# Fitting a minibinder to a basic patch on a DUF2218 protein

A surface crowded with lysine, arginine and histidine poses an awkward chemical problem. Its positive charges invite acidic partners, but many sit at the tips of long, flexible side chains with greasy stems, and the surface has acids of its own nearby. The site considered here, on a DUF2218 domain-containing protein from Alphaproteobacteria, is of this kind.

Target sequence: MTETLTYQTGTFTTDHASKYLQQLCKHFAHKIEVEYDPSSARMALPTGPATLAADGDRLTARISGADDAALDRARHIIDDHLKRFAHRENFEAMDWQAA

Starting minibinder, 94 residues: SEELERRFAGLSKEEAIRLFKRIMEELLRAMEELARRLRDPERARRLRELRGEIAREAVEMAEAMGKQEDPAKVREEAIDMSEEALSIYRYYAQ

This is the structural model for those sequences.
């Protein structure tokens, strides 16, 4: 049996990409292993490893999971937190694409 | 923001957690009262959704703060989440 992770990438265009990256990382650092700086991050989500990148006006999240249910949970983890952090921008969800 | 920093300044871990819980209870109550007054049903639904997420996170944050040994980190976390909740309230109150 081979364990294969599948990946998705979400994007969010915002002038505050680094701010939201750091807010996400600071929030999760209490609960999981997180390493980050203002432009990049690695997070050990329960669903699988994830990375974040803030590049100019783009926040990118790359999530992983063993199946679609795990990817769905990871998407909701990211989206639900950004809904709060980016409420001023009326954020609903990242633009999620199959990686 | 400066007001929250002053309110938390110098508090012990236990005092900071207690103040944090009081602030959250007040803000969550205020958000529900505001949601009842909003004319736009979609904005009211959105505010209630955010309120529910904040309520759940406030419980989890208080539990994590109880395990934190550094009172300064507890105060910083309490301030940050209190400011997040207040910012959401103010946005919808405009």
């Amino acid at each position: 049996m081979t364990e294969t992770l599948t990946y998705q990438t979400g994007t969010f265009t915002t002038d505050h990409a680094s701010k939201y990256l750091q807010q996400l990382c600071k929030h999760f650092a209490h609960k999981i292993e997180v390493e980050y700086d203002p432009s990049s991050a690695r997070m050990a989500l329960p669903t699988g490893p994830a990375t974040l990148a803030a590049d100019g006006d783009r926040l990118t999240a790359r999530i992983s999971g063993a199946d679609d249910a795990a990817l769905d949970r990871a998407r909701h983890i990211i989206d639900d937190h950004l809904k709060r952090f980016a409420h001023r921008e009326n954020f609903e969800a990242m633009d999620w694409q199959a990686a | 923001s400066e007001e929250l920093e002053r309110r938390f300044a110098g508090l012990s871990k236990e005092e900071a957690i207690r103040l944090f819980k009081r602030i959250m209870e007040e803000l969550l109550r205020a958000m529900e009262e505001l949601a009842r007054r909003l004319r736009d049903p979609e904005r009211a639904r959105r505010l209630r959704e955010l309120r529910g997420e904040i309520a759940r996170e406030a419980v989890e944050m208080a539990e994590a703060m109880g395990k934190q040994e550094d009172p300064a980190k507890v105060r910083e976390e309490a301030i940050d989440m209190s400011e997040e909740a207040l910012s959401i309230y103010r946005y919808y109150a405009q």

Every structure and binding outcome described here is computed, and none is measured.

The binder meets the target with two helices. On its helix 3, R46, E49 and L50 gather around target K83, while E57 and E60 pair with target K31. On its helix 4, E76 and D80 pair with target K26, E84 pairs with target R84, and I88 and Y91 rest on target H87. Mutations always refer to the binder, and each mutant is built on and compared with the incumbent, the best design so far.

1. E57Q is predicted to be tolerated, with no real gain, so the starting design stays. The glutamate forms a salt bridge with target K31 and a hydrogen bond with target H27. Neutral glutamine instead hydrogen-bonds to target R84 and the backbone of target D80, and lies against target H81. One polar network seems to compensate for the other.

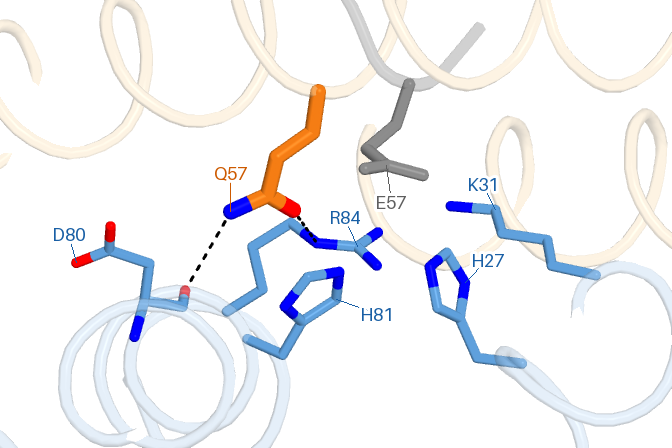
E57Q, with the old side chain in gray, the new one in orange, and target H27, K31, D80, H81 and R84 in blue. The close-ups each come from a single predicted structure, whose polar contacts are dashed; only those that persist from model to model count as bonds in the text.

2. With D80G/I88M, predicted affinity falls. Glycine removes the acid that pairs with target K26, and flexible methionine replaces a branched side chain resting on target R84 and H87. The mutant cannot be placed reliably on the target, and either change could be responsible.

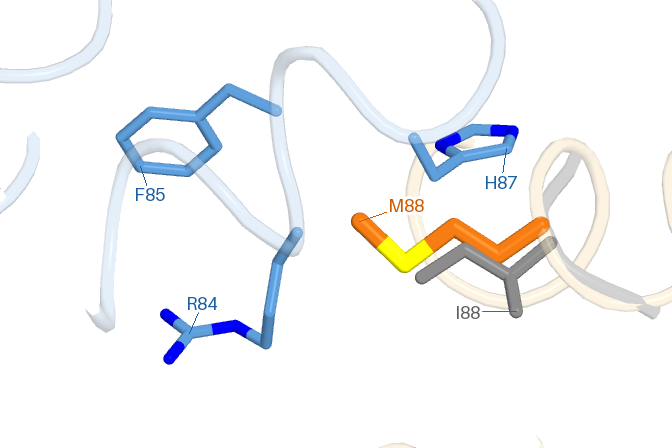
I88M laid onto the incumbent's pose, beside target R84, F85 and H87.

3. E84D leaves predicted affinity about level and is not kept. The shorter acid gives up the salt bridge to target R84 and the packing on target F85, only grazing that ring and target Q23. Those lost contacts apparently contribute little here.

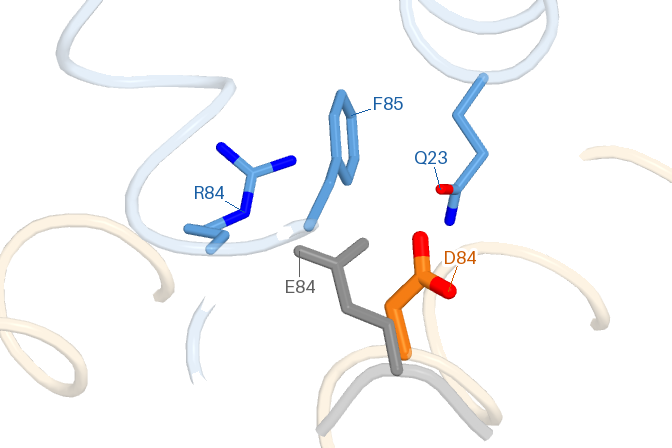
E84D with target Q23, R84 and F85.

4. R46D/Y91N is predicted to be damaging. The arginine pairs with target E92 and hydrogen-bonds to the backbone of target F91, while the tyrosine covers target H87 and R88. The mutant reverses a charge and removes a ring at once, and no dependable binding arrangement emerges.

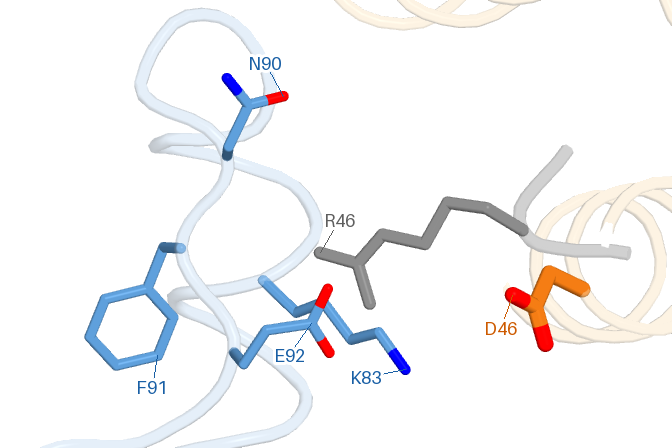
R46D near target K83, N90, F91 and E92.

5. Predicted affinity falls with R46M alone. Methionine could in principle still lie along target K83, but it can neither pair with target E92 nor donate a hydrogen bond to the neighboring backbone. Although the mutant's placement is uncertain, the result suggests that arginine's charged tip matters.

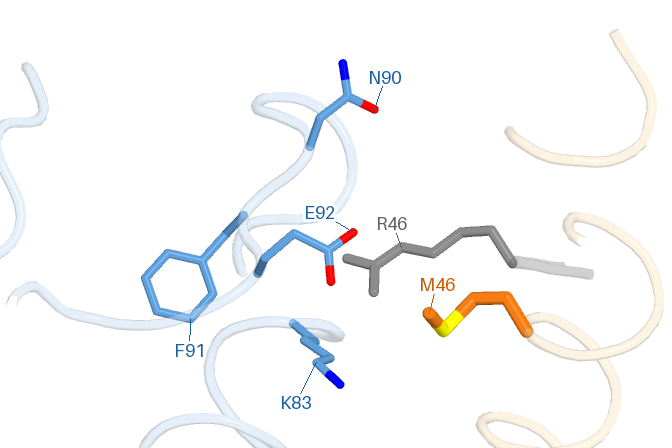
R46M with target K83, N90, F91 and E92.

6. With E53S/E57D, the modelled interface improves greatly, and this mutant becomes the incumbent. Binder E53 sits close to another acid, target D80, whereas serine hydrogen-bonds to both D80 and R84 of the target. Binder D57 keeps the links to target H27 and K31 and adds a salt bridge to target R84. Less repulsion and a better grip on that arginine are both plausible reasons, but the shares of the two mutations cannot be separated.

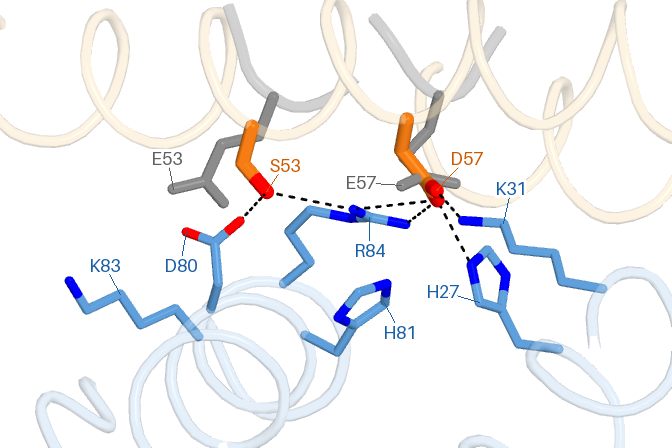
E53S and E57D among target H27, K31, D80, H81, K83 and R84.

7. R46E/E76V makes predicted affinity fall sharply. Binder position 46 now presents a negative charge to target E92, its former salt-bridge partner, and loses the backbone hydrogen bond. The valine makes no lasting contact where glutamate pairs with target K26. Both losses probably contribute.

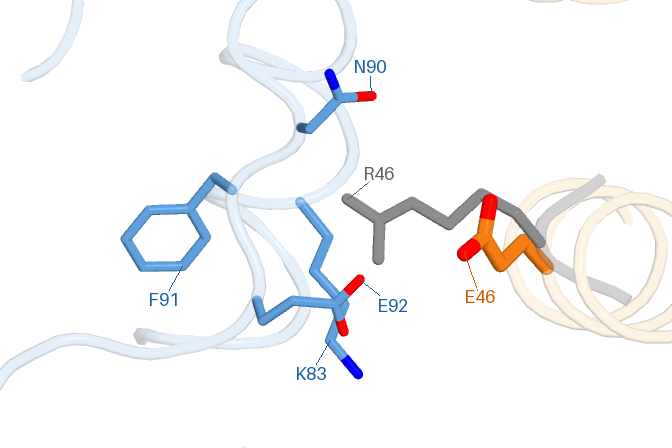
R46E beside target K83, N90, F91 and E92.

8. D57H is predicted to be severely damaging. Histidine still leans on target R84, but the salt bridges to target K31 and R84 and the hydrogen bond to target H27 disappear. Unlike the glutamine tried earlier, it forms no replacement hydrogen bonds, which may explain the difference.

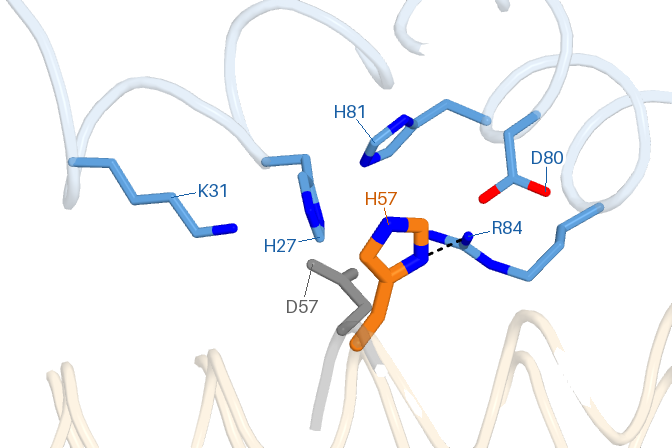
D57H with target H27, K31, D80, H81 and R84.

9. The modelled interface deteriorates badly with L50R/E76R. The leucine lies on target K83 and R84, and the glutamate pairs with target K26, so both mutations bring positive charge toward positive partners. Repulsion is a reasonable guess, though the complex is too uncertain to show it.

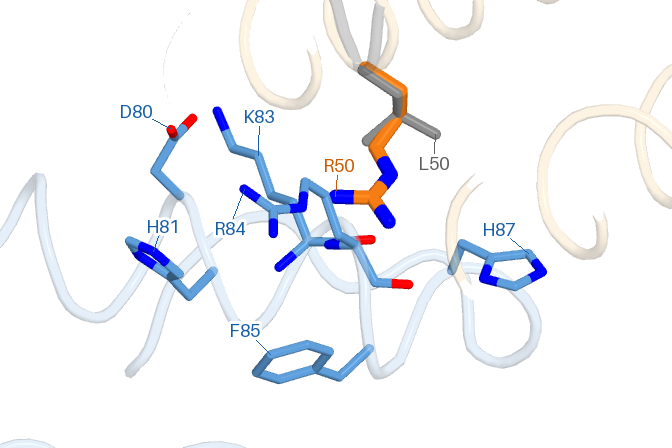
L50R overlaid on the incumbent's pose, with target residues including K83, R84 and H87.

10. For E49W, predicted affinity falls steeply. The glutamate lies against target K83 and forms a salt bridge with it. Tryptophan offers bulk and no charge, and without a trustworthy model of the bound mutant, crowding cannot be told apart from the lost ion pair.

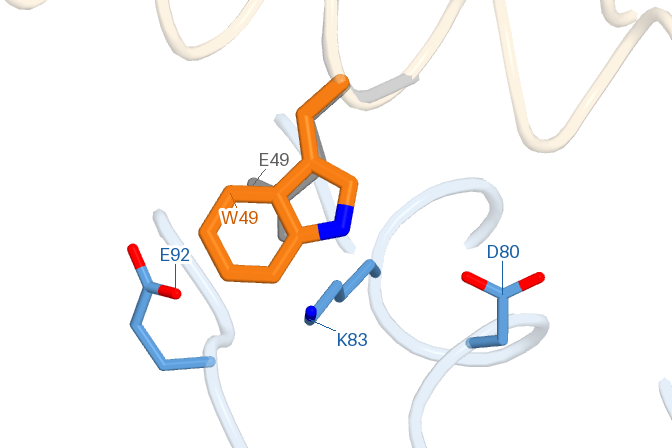
E49W laid onto the incumbent's pose, near target D80, K83 and E92.

11. S53R/D57Y is predicted to be highly damaging. Two compact residues that bond to target R84 give way to large ones, adding a positive charge and removing a negative one. The binder finds no convincing position, perhaps because both size and charge are mismatched.

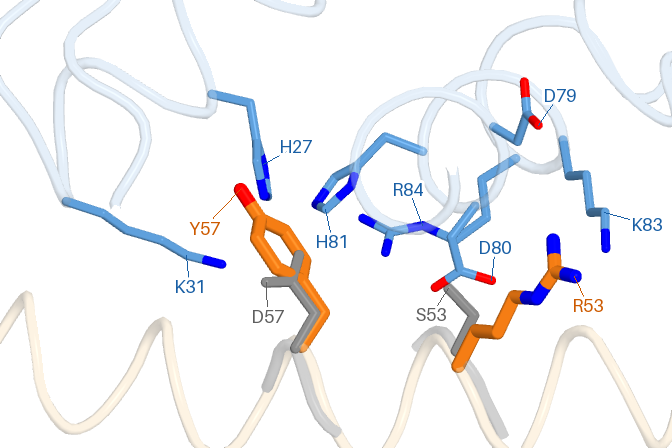
S53R and D57Y overlaid on the incumbent's pose, with target residues including H27, K31, D80 and R84.

12. With L50F/A64S, the modelled interface deteriorates. Phenylalanine keeps leucine's contacts with target K83 and R84 and also reaches target H87, but binder R46 and E49 stop packing against target K83. Binder position 64 only brushes target H30 either way. The ring may be displacing its neighbors, though an effect of the serine cannot be excluded.

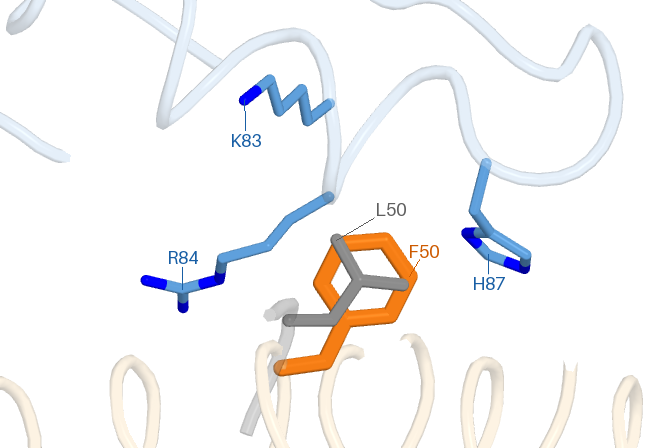
L50F against target K83, R84 and H87.

13. Predicted affinity rises with I54L, which is carried forward. Isoleucine hardly reaches target R84, while leucine, the same size but branched farther from the backbone, settles against it. Hydrogen bonds also appear between binder D57 and target H81, and between binder S87 and target H87. The gain looks like a matter of shape.

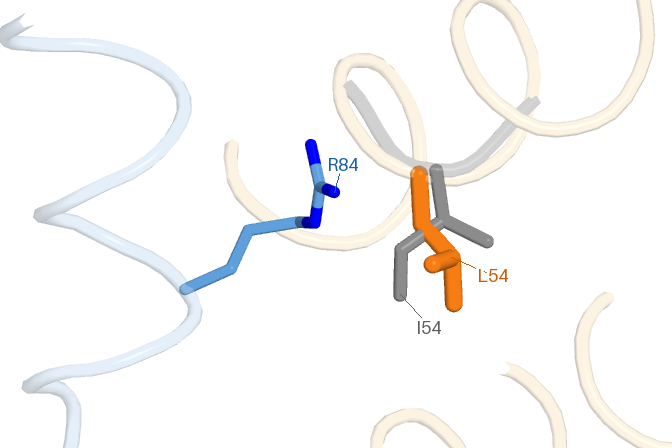
I54L next to target R84.

14. E76W is predicted to be strongly damaging. Tryptophan still lies against target K26 but cannot form the salt bridge, and packing is lost between binder E77 and target H30 and between binder E84 and target R84. Touching this lysine seems a poor substitute for matching its charge.

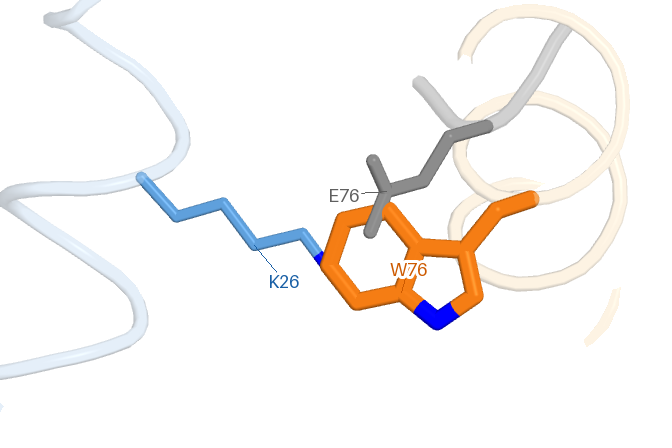
E76W beside target K26.

15. E49I makes the modelled interface deteriorate markedly. Isoleucine removes an unfavorable approach to target E92, but it also loses the salt bridge to target K83 and holds no steady contact of its own. Together with E49W, this suggests that the acid itself is what counts.

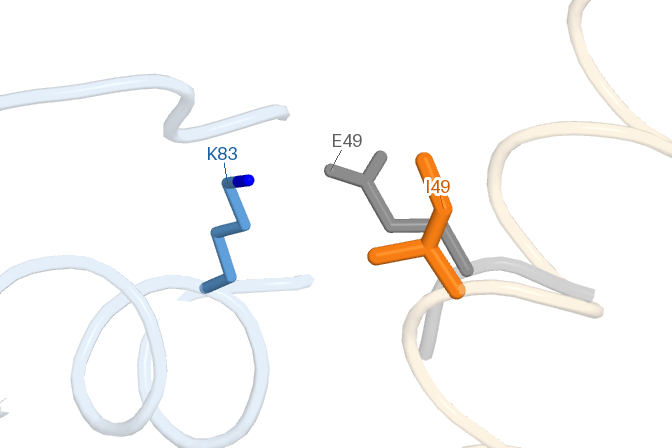
E49I with target K83.

16. With L50Q, predicted affinity falls a long way. Glutamine stays against target R84 and trades packing on target K83 for a hydrogen bond to its backbone. Elsewhere, binder R45 gains a salt bridge to target E92, while binder S53 no longer rests on target R84. The new polar contacts apparently cannot replace leucine's nonpolar fit along the basic side chains.

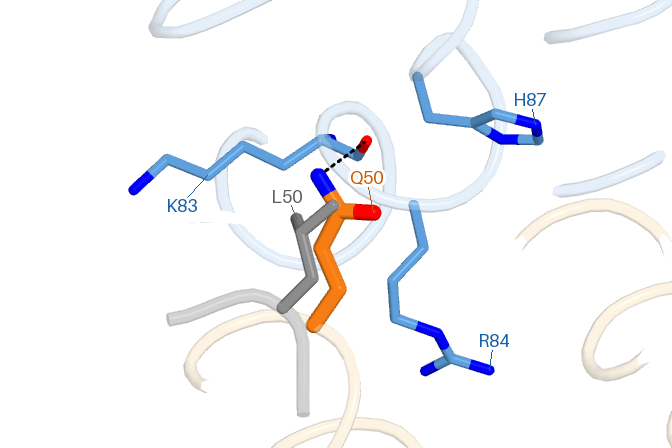
L50Q near target K83, R84 and H87.

17. E77A is predicted to be advantageous and joins the incumbent. Alanine gives up glutamate's hydrogen bonds to target H27 and H30 but still touches the latter, and binder M61 gains packing on target K31. A smaller side chain may let the helices seat more comfortably, although the contacts explain the gain only partly.

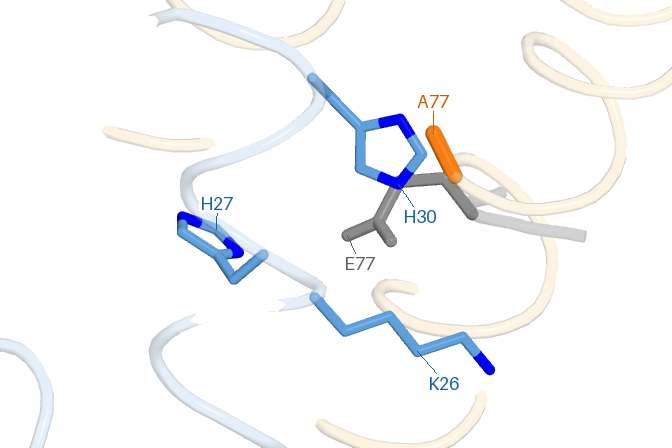
E77A with target K26, H27 and H30.

18. The modelled interface deteriorates with S53D. Serine's hydrogen bond and packing with target R84 vanish, and an acid again sits beside target D80. Farther away, binder E76 loses its salt bridge to target K26. The result supports the idea that negative charge is unwelcome at binder position 53.

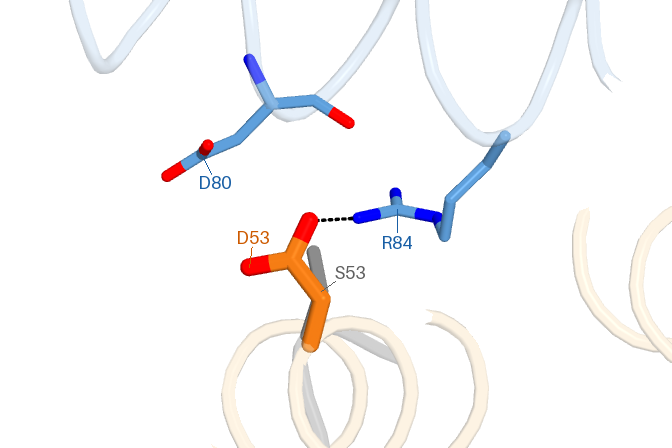
S53D beside target D80 and R84.

19. R46K/L50P is predicted to be very damaging. Lysine keeps the positive charge but only skims target N90 and E92, without arginine's salt bridge or backbone hydrogen bond. Proline retains contact with target R84, loses target K83, and may distort helix 3. Binder E76 also parts from target K26. Neither mutation can be blamed alone.

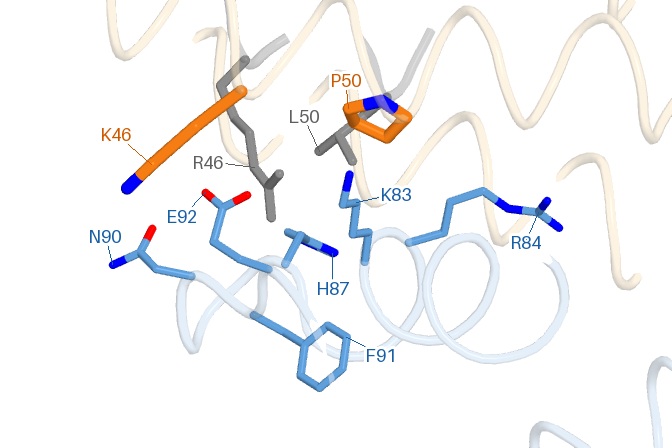
R46K and L50P with target K83, R84, H87, N90, F91 and E92.

The best design overall carries E53S/I54L/E57D/E77A. Its interface is modelled with confidence, and its predicted affinity is far above that of the start.

Final sequence: SEELERRFAGLSKEEAIRLFKRIMEELLRAMEELARRLRDPERARRLRELRGSLARDAVEMAEAMGKQEDPAKVREAAIDMSEEALSIYRYYAQ

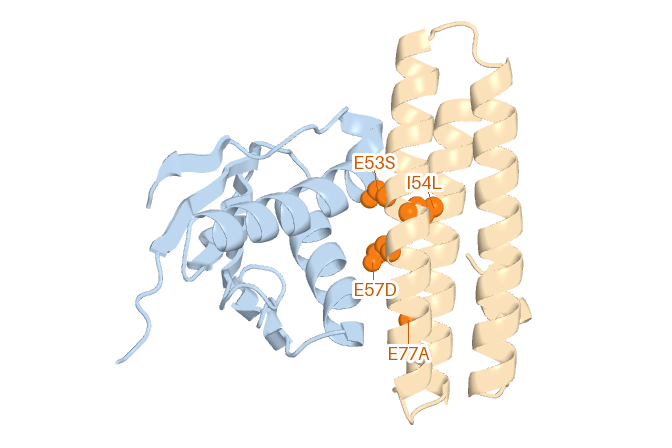
The final complex, with the target in pale blue, the binder in pale orange, and side chains that differ from the start as orange spheres.

The predictions favor a binder that surrounds target R84 with closely fitting side chains. On the binder, that means a small, neutral hydrogen-bonding residue at 53, leucines at 50 and 54 for nonpolar packing, and an aspartate at 57 that reaches target K31, H27 and H81 as well as the arginine. Alanine is preferred to glutamate at binder position 77, facing target H30.

Around that center, the models favor charges matched to their local partners: binder R46 for target E92 and the adjacent loop backbone, binder E49 for target K83, and binder E76 for target K26. Binder D80, I88 and Y91 also seem worth keeping, though they are changed only in double mutants, while binder E84 tolerates shortening.

The predictions argue against replacing the charges at binder positions 46, 49 and 76 with hydrophobic groups, putting a ring at 57, or making 50 polar. They also disfavor an acid at binder position 53, where even this basic target presents a negative charge of its own.